User: How does a small protein hold on to a surface where exposed aromatic rings lie among flexible loops and positive charges? The target is glutathione transferase, and the starting design is a 65-residue minibinder.

Target: MTNQAVHIVGMQFSTFVRSVQLCCEEKGIPYTVGAEVIGQSIKPGSSERFTLHPFGKIPVLVHEGRHLIETPSICRYLDAAFAGPALQPEEPWLRAQVDQWTAMLALYVDQAIVRSYLLEFVFPKGRDGTVRQELVDAATPELMRILALLEDQLAEGTYLVGDSFTIADAIAAPMLDYLSGLPAAENFFVELPRLVAYVGRLRKRPSAAKVLVAPTFG

Starting design: MRKFYAAGMEFILEVDGDELFVTAINLKTGKKKTKVFDKALADSEDYPEYVFWDFSGDEVFVNED

In silico complex, binder last:
């Protein structure tokens, strides 16, 4: 009996849900994604979303009747609890750098790329379904600073920390994939050749071919 | 009245009392559905994502072939 089934509570197009999916795919962990937990659906638009997450957020990992929150913690658990290619280096300084980058990515980079920029295009709230261009324009200077930070880091290796795919890359990949596919952001990448090459490397991974696909809404 | 759009859907939000009424309209088929949420959701910065997810998988999303 294999009681190692992993369930990711969340929606397939969410960047952090995709980060957990990438970790599962990289390690060969079977998993499911959705609102269902052991025959019951969590209602995202209601207070039920707080039953597994004190802040009502996603993803939530469900494994063996237990649940775990925060994307970096979820990915560390999966790396430690399951066989397959390691997603964290063993050398303490490199491991600390992966930890540092996962924290920055989950907080500051997510804010700049996803919350302040991408979501304006995904859920347009302007009159008659238009993008709120003034908010997009206001968010662009910080977005560009964050992209330059990533570009500079990629001078140090082929991935964010060193030359191997780590949890840091799993967190970065979905947001950069969405951003690089957005026509409005196309010109931001002209002067960022390392970042462009990096996104290309991420997309060539078998895990990315399964996870970083166009969302299916209907 | 507030609204937002996503994936070919229009979502119209109206607060009445302690409730938030959200009507999802499929812009291709014209199908629509209204759901009731706690009005506190309207004050969340993430309300579009949670509303959208709650409606996702509903028949209102189905385009006819």
């Amino acid at each position: 009996m294999t009681n190692q089934a992993v369930h990711i509570v969340g929606m397939q197009f969410s960047t952090f849900v995709r980060s957990v999916q990438l970790c599962c795919e990289e390690k060969g962990i079977p998993y499911t994604v959705g609102a269902e937990v052991i025959g019951q659906s969590i209602k995202p638009g209601s207070s039920e979303r707080f039953t597994l997450h004190p802040f009502g957020k996603i993803p939530v990992l469900v494994h063996e009747g237990r649940h775990l929150i925060e994307t970096p913690s979820i990915c560390r658990y999966l790396d430690a609890a399951f066989a397959g290619p390691a997603l964290q280096p063993e050398e303490p300084w490199l491991r600390a750098q992966v930890d540092q980058w996962t924290a920055m990515l989950a907080l500051y980079v997510d804010q700049a790329i996803v919350r302040s920029y991408l979501l304006e295009f995904v859920f347009p709230k302007g009159r008659d379904g238009t993008v709120r261009q003034e908010l997009v324009d206001a968010a662009t200077p910080e977005l560009m600073r964050i992209l330059a930070l990533l570009e500079d880091q990629l001078a140090e290796g082929t991935y964010l920390v060193g030359d191997s795919f780590t949890i840091a890359d799993a967190i970065a990949a979905p947001m950069l994939d969405y951003l690089s596919g957005l026509p409005a952001a196309e010109n931001f990448f002209v002067e960022l050749p390392r970042l462009v090459a990096y996104v290309g490397r991420l997309r060539k991974r078998p895990s990315a071919a399964k996870v970083l696909v166009a969302p299916t809404f209907g | 009245m507030r609204k937002f759009y996503a994936a070919g859907m229009e979502f119209i939000l109206e607060v009445d009392g302690d409730e938030l009424f959200v009507t999802a309209i499929n812009l291709k088929t014209g199908k629509k559905k209204t759901k009731v949420f706690d009005k506190a959701l309207a004050d969340s910065e993430d309300y579009p994502e949670y509303v959208f997810w709650d409606f996702s998988g509903d028949e209102v999303f189905v385009n006819e072939d």

Expert: It has to cover the nonpolar groups while leaving nearby polar groups with partners or access to water. Here the binder's second helix lies against the target's Phe13, Pro44 and Phe123, and an acidic loop faces the target's Lys57 and Arg115. All structures and outcomes here are model predictions, untested by experiment.

User: With that design as the parent, what does P48I do?

Expert: Predicted affinity is lower, so the parent stays. Pro48, in the second helix, rests against the target's Phe123, and the isoleucine candidate cannot be placed reliably. Proline's compact, rigid ring may suit this spot better than a branched chain.

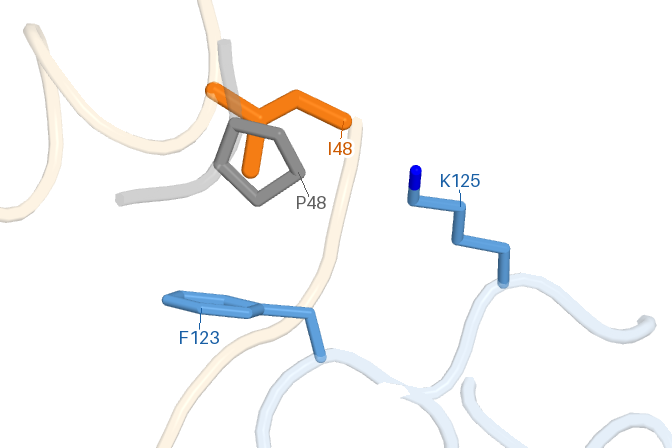
P48I near the target's Phe123 and Lys125, with the old side chain gray, the new one orange and target residues blue. These views use one predicted model apiece and draw its polar contacts as dashes; the discussion ignores those that don't recur across predictions.

User: What about Y47G+D54N?

Expert: Predicted affinity is far lower, and the parent is kept. In the same helix, Tyr47 grazes the target's Lys125 and Asp54 meets its Pro44. The candidate's position is uncertain. Glycine could loosen the helix and asparagine removes a charge, but their effects cannot be separated.

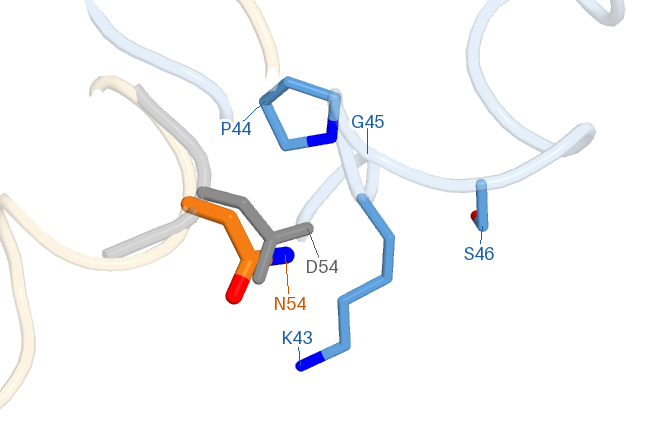
D54N, laid onto the parent's pose, with the target's Lys43, Pro44, Gly45 and Ser46.

User: And E49D+F52Y?

Expert: This pair gives much lower predicted affinity and is dropped. The helix's Glu49 lies against the target's Met11 and Phe123, while Phe52 sits among its Phe13, Phe123 and Phe217. No dependable pose emerges. A shorter acid or an added hydroxyl could each be awkward in such nonpolar surroundings.

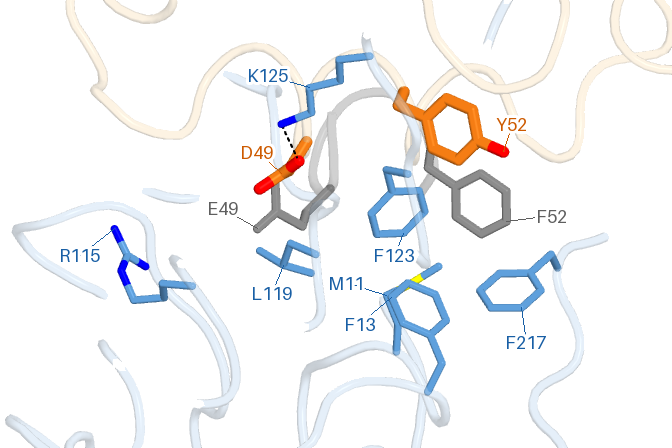
E49D+F52Y with target residues including Met11, Phe13, Phe123 and Phe217.

User: How does R2E+A7Q fare?

Expert: Predicted affinity is higher, making this the new parent. Both are loop positions. Arg2 has no steady partner, whereas Glu2 forms a salt bridge with the target's Lys125; Gln7 touches its Phe217, as alanine does. The binder's Glu45, Tyr47 and Glu49 gain hydrogen bonds to the target's Gln111, Lys125 and Ser14, respectively. Charge pairing plausibly helps, though neither substitution is isolated.

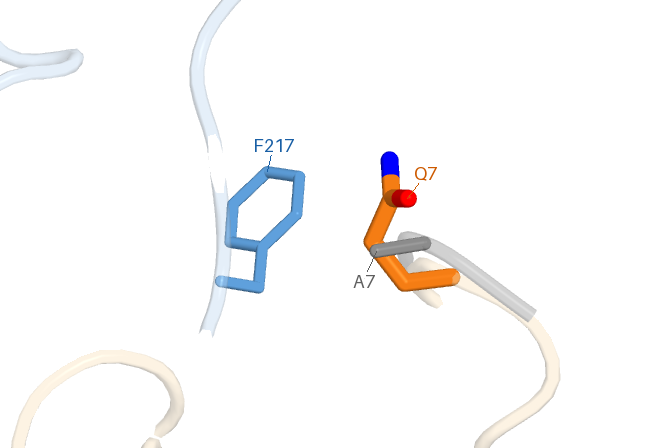
A7Q beside the target's Phe217.

User: What happens with E2R+Q7K?

Expert: The prediction is for lower affinity, so Glu2 and Gln7 remain. Lys7 still touches the target's Phe217, but the target's Lys125 loses its contacts with binder positions 2, 4 and 47. The binder's Glu45 trades its hydrogen bond to Gln111 for a salt bridge with Arg115. Added positive charge may suit this basic surface poorly.

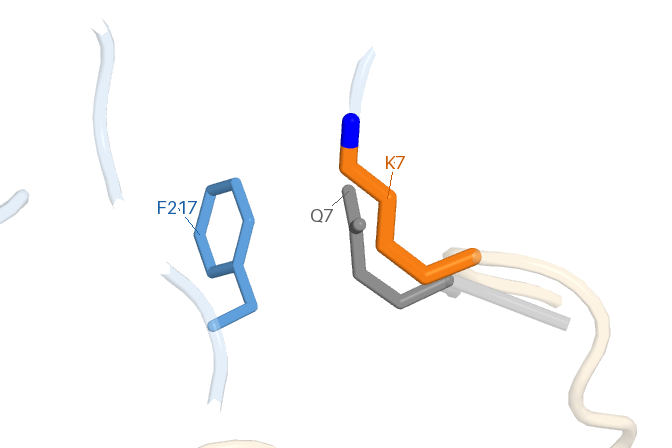
Q7K beside the target's Phe217.

User: And A6Q+S56V?

Expert: Predicted affinity is far lower, leaving the parent in place. Ala6, in the first strand, sits against the target's Phe123, and Ser56, in a loop, brushes its Met11. Either larger side chain might crowd the interface, but the pose is too uncertain to tell.

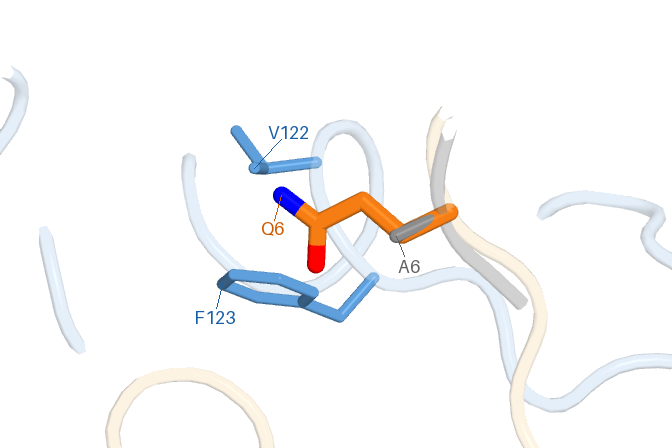
A6Q, laid onto the parent's pose, near the target's Val122 and Phe123.

User: What does Y50W do?

Expert: Predicted affinity is about the same, and the parent stays. The helix's Tyr50 contacts the target's Pro44, Lys57 and Ile58, hydrogen-bonding to the Ile58 backbone. Tryptophan loses that bond but also reaches Gly45 and Arg49. Other contacts shift, including loss of the salt bridge from the binder's Asp46 to Arg115, so gains and losses may cancel.

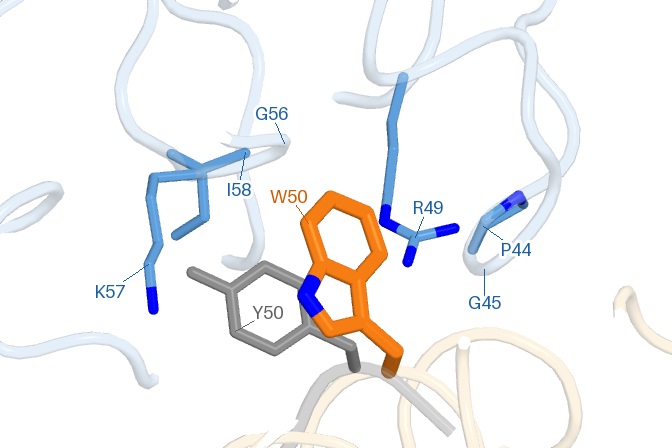
Y50W with target residues including Pro44, Arg49, Lys57 and Ile58.

User: How about E2D+F52L?

Expert: Lower predicted affinity means neither is kept. The shorter Asp2 misses the target's Lys125, which also loses the binder's Phe4 and Tyr47. Leu52 retains phenylalanine's aromatic neighbours on the target. Either reduced reach or the missing ring could be responsible.

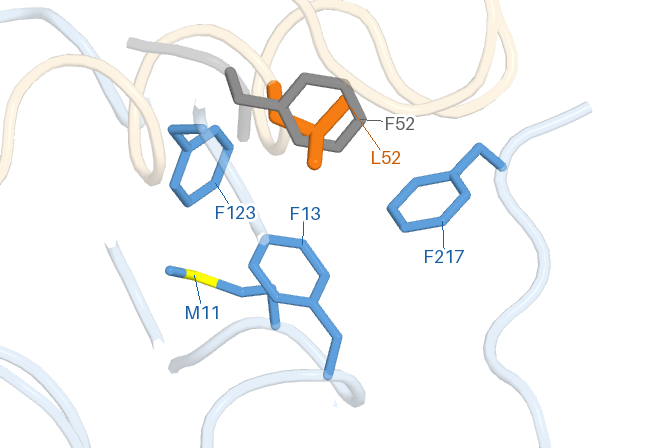
F52L among the target's Met11, Phe13, Phe123 and Phe217.

User: And E49M?

Expert: This candidate has higher predicted affinity and becomes the parent. Glu49 hydrogen-bonds to the target's Ser14 but lies against its Phe13 and Phe123. Methionine gives up the bond, keeps both rings and adds the target's Ile58. A flexible nonpolar chain probably avoids the cost of stripping water from a carboxylate.

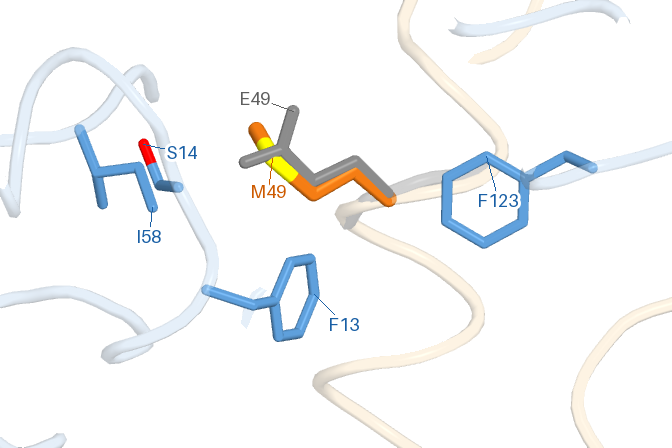
E49M with the target's Phe13, Ser14, Ile58 and Phe123.

User: What comes of F52W?

Expert: Predicted affinity is essentially unchanged, so Phe52 stays. Tryptophan meets the same target rings, Phe13, Phe123 and Phe217. There seems to be room for it, but no new partner to gain.

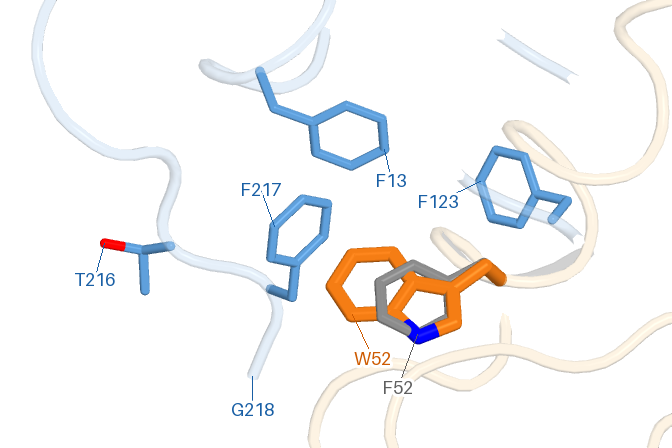
F52W with target residues including Phe13, Phe123 and Phe217.

User: And D54R?

Expert: Predicted affinity is far lower, and the substitution is dropped. In this parent, Asp54 lies against the target's Pro44 and hydrogen-bonds to its Gly45 backbone. The arginine candidate has no trustworthy placement. A long cation presumably cannot replace a short acid that accepts a backbone hydrogen bond.

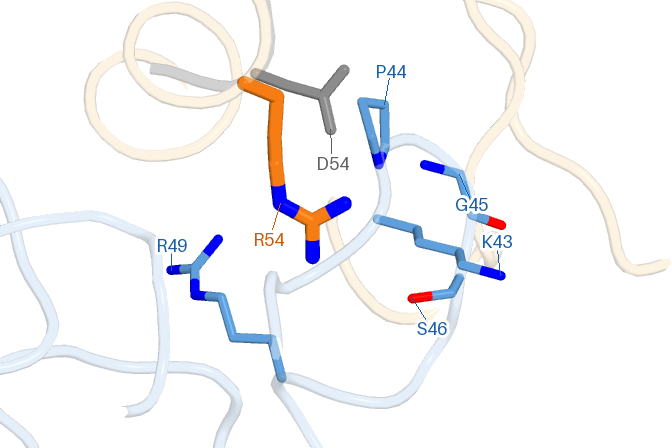
D54R with target residues including Lys43, Pro44, Gly45 and Arg49.

User: What about E45W+D54K?

Expert: The pair yields much lower predicted affinity, and the parent stands. In the acidic loop, Trp45 reaches the target's Leu119 and still touches Arg115, but loses glutamate's bond to Gln111. Lys54 abandons the target's Pro44 and Gly45 for a salt bridge with its Glu48, while the binder's Asp46 trades Arg115 for Arg49. The new contacts apparently fail to compensate, though either substitution could be at fault.

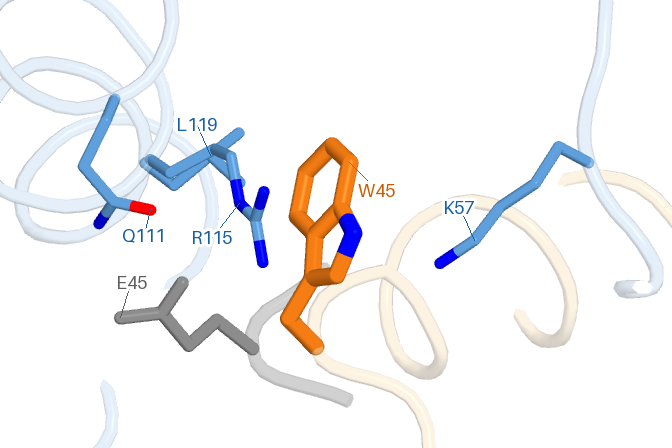
E45W with the target's Lys57, Gln111, Arg115 and Leu119.

User: How does Q7Y+P48Y fare?

Expert: Affinity is predicted to be far lower, so neither is carried forward. Tyr7 adds the target's Val122 and Pro215 to Phe217, and Tyr48 adds Lys125 to Phe123. However, the binder's Glu2, Ser44 and Glu45 lose their polar links to Lys125, Lys57 and Gln111. The bulky rings may shift the binder out of register.

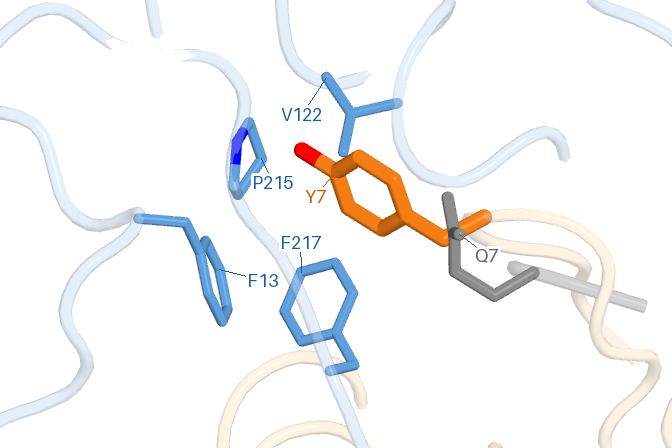
Q7Y with the target's Phe13, Val122, Pro215 and Phe217.

User: And F4L+D46R?

Expert: Predicted affinity is much lower, and the parent is retained. Phe4, in the first strand, covers the target's Phe123 and Lys125, while Asp46 forms salt bridges with its Lys57 and Arg115. The candidate's pose is unresolved. Repulsion of Arg46 is a likely cause, but losing the ring may also matter.

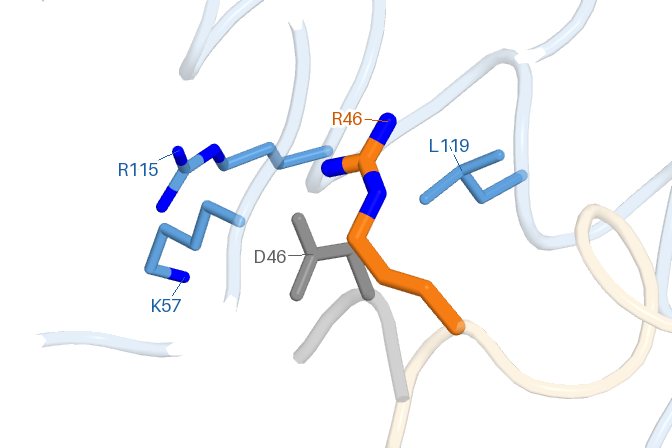
D46R with the target's Lys57, Arg115 and Leu119.

User: What does K3H+F61M do?

Expert: Predicted affinity is higher, and this becomes the parent. Lys3, in the first strand, only skims the target's Lys125, whereas histidine rests against it and hydrogen-bonds to its backbone. Loop position 61 has no steady target contact before or after. His3 offers the more visible explanation, although it is not isolated from Met61.

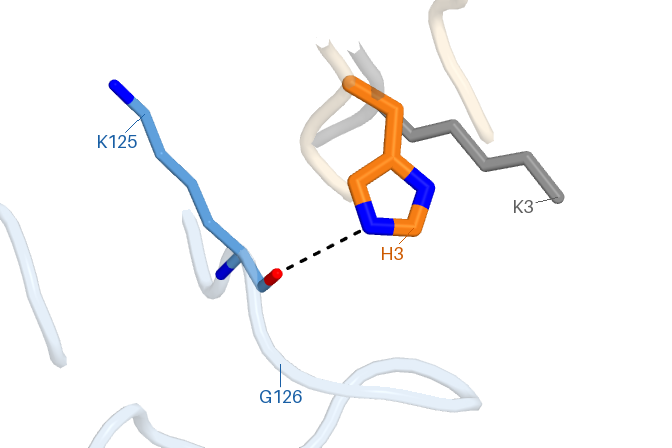
K3H beside the target's Lys125 and Gly126.

User: And D54Y?

Expert: It gives lower predicted affinity, so Asp54 stays. Tyrosine keeps the target's Pro44 and adds Lys43, but loses the Gly45 hydrogen bond. The binder's Phe37 also loses Pro44, and its Ser56 loses a bond to Lys43. This target loop seems to prefer a short acid to a broad ring.

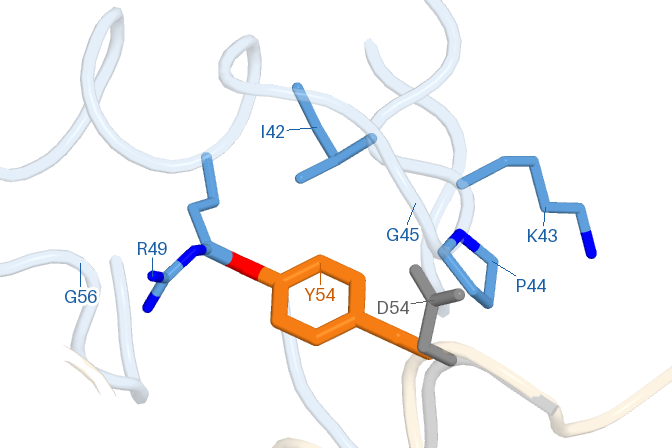
D54Y with target residues including Lys43, Pro44, Gly45 and Arg49.

User: Which design is best overall?

Expert: The one carrying R2E+K3H+A7Q+E49M+F61M, with far higher predicted affinity than the start and a confidently modelled interface.

Final design: MEHFYAQGMEFILEVDGDELFVTAINLKTGKKKTKVFDKALADSEDYPMYVFWDFSGDEVMVNED

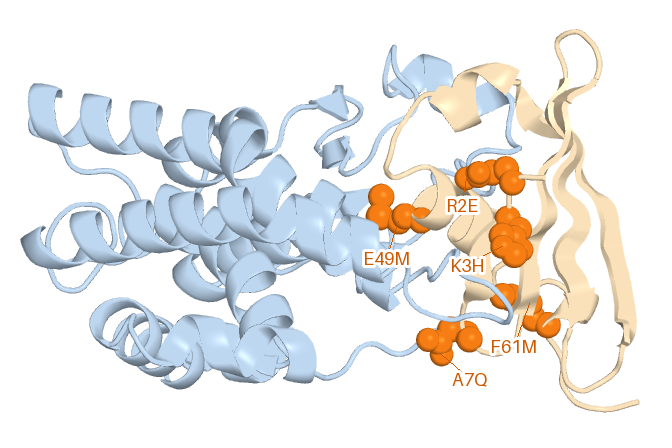
The final complex, with the target pale blue, the binder pale orange and side chains differing from the start as orange spheres.

User: What does this target want from a binder?

Expert: The predictions favor a nonpolar centre with well-matched polar edges. Against the target's aromatic patch, the binder does well with Phe4, a small Ala6, Pro48, Met49 and phenylalanine or tryptophan at 52. Position 50 accepts tyrosine or tryptophan, and Trp53 makes broad contact, though it is never varied.

At the edges, they favor the binder's Glu2, His3 and Tyr47 around the target's Lys125, and Glu45 and Asp46 facing Gln111, Arg115 and Lys57. Support for these comes from paired substitutions and modelled contacts. Evidence is firmer for Asp54 beside the target's Gly45, since every candidate replacing it has lower predicted affinity.

The predictions argue against a charge at 49, positive side chains in place of the edge acids, and extra bulk that costs existing hydrogen bonds and salt bridges.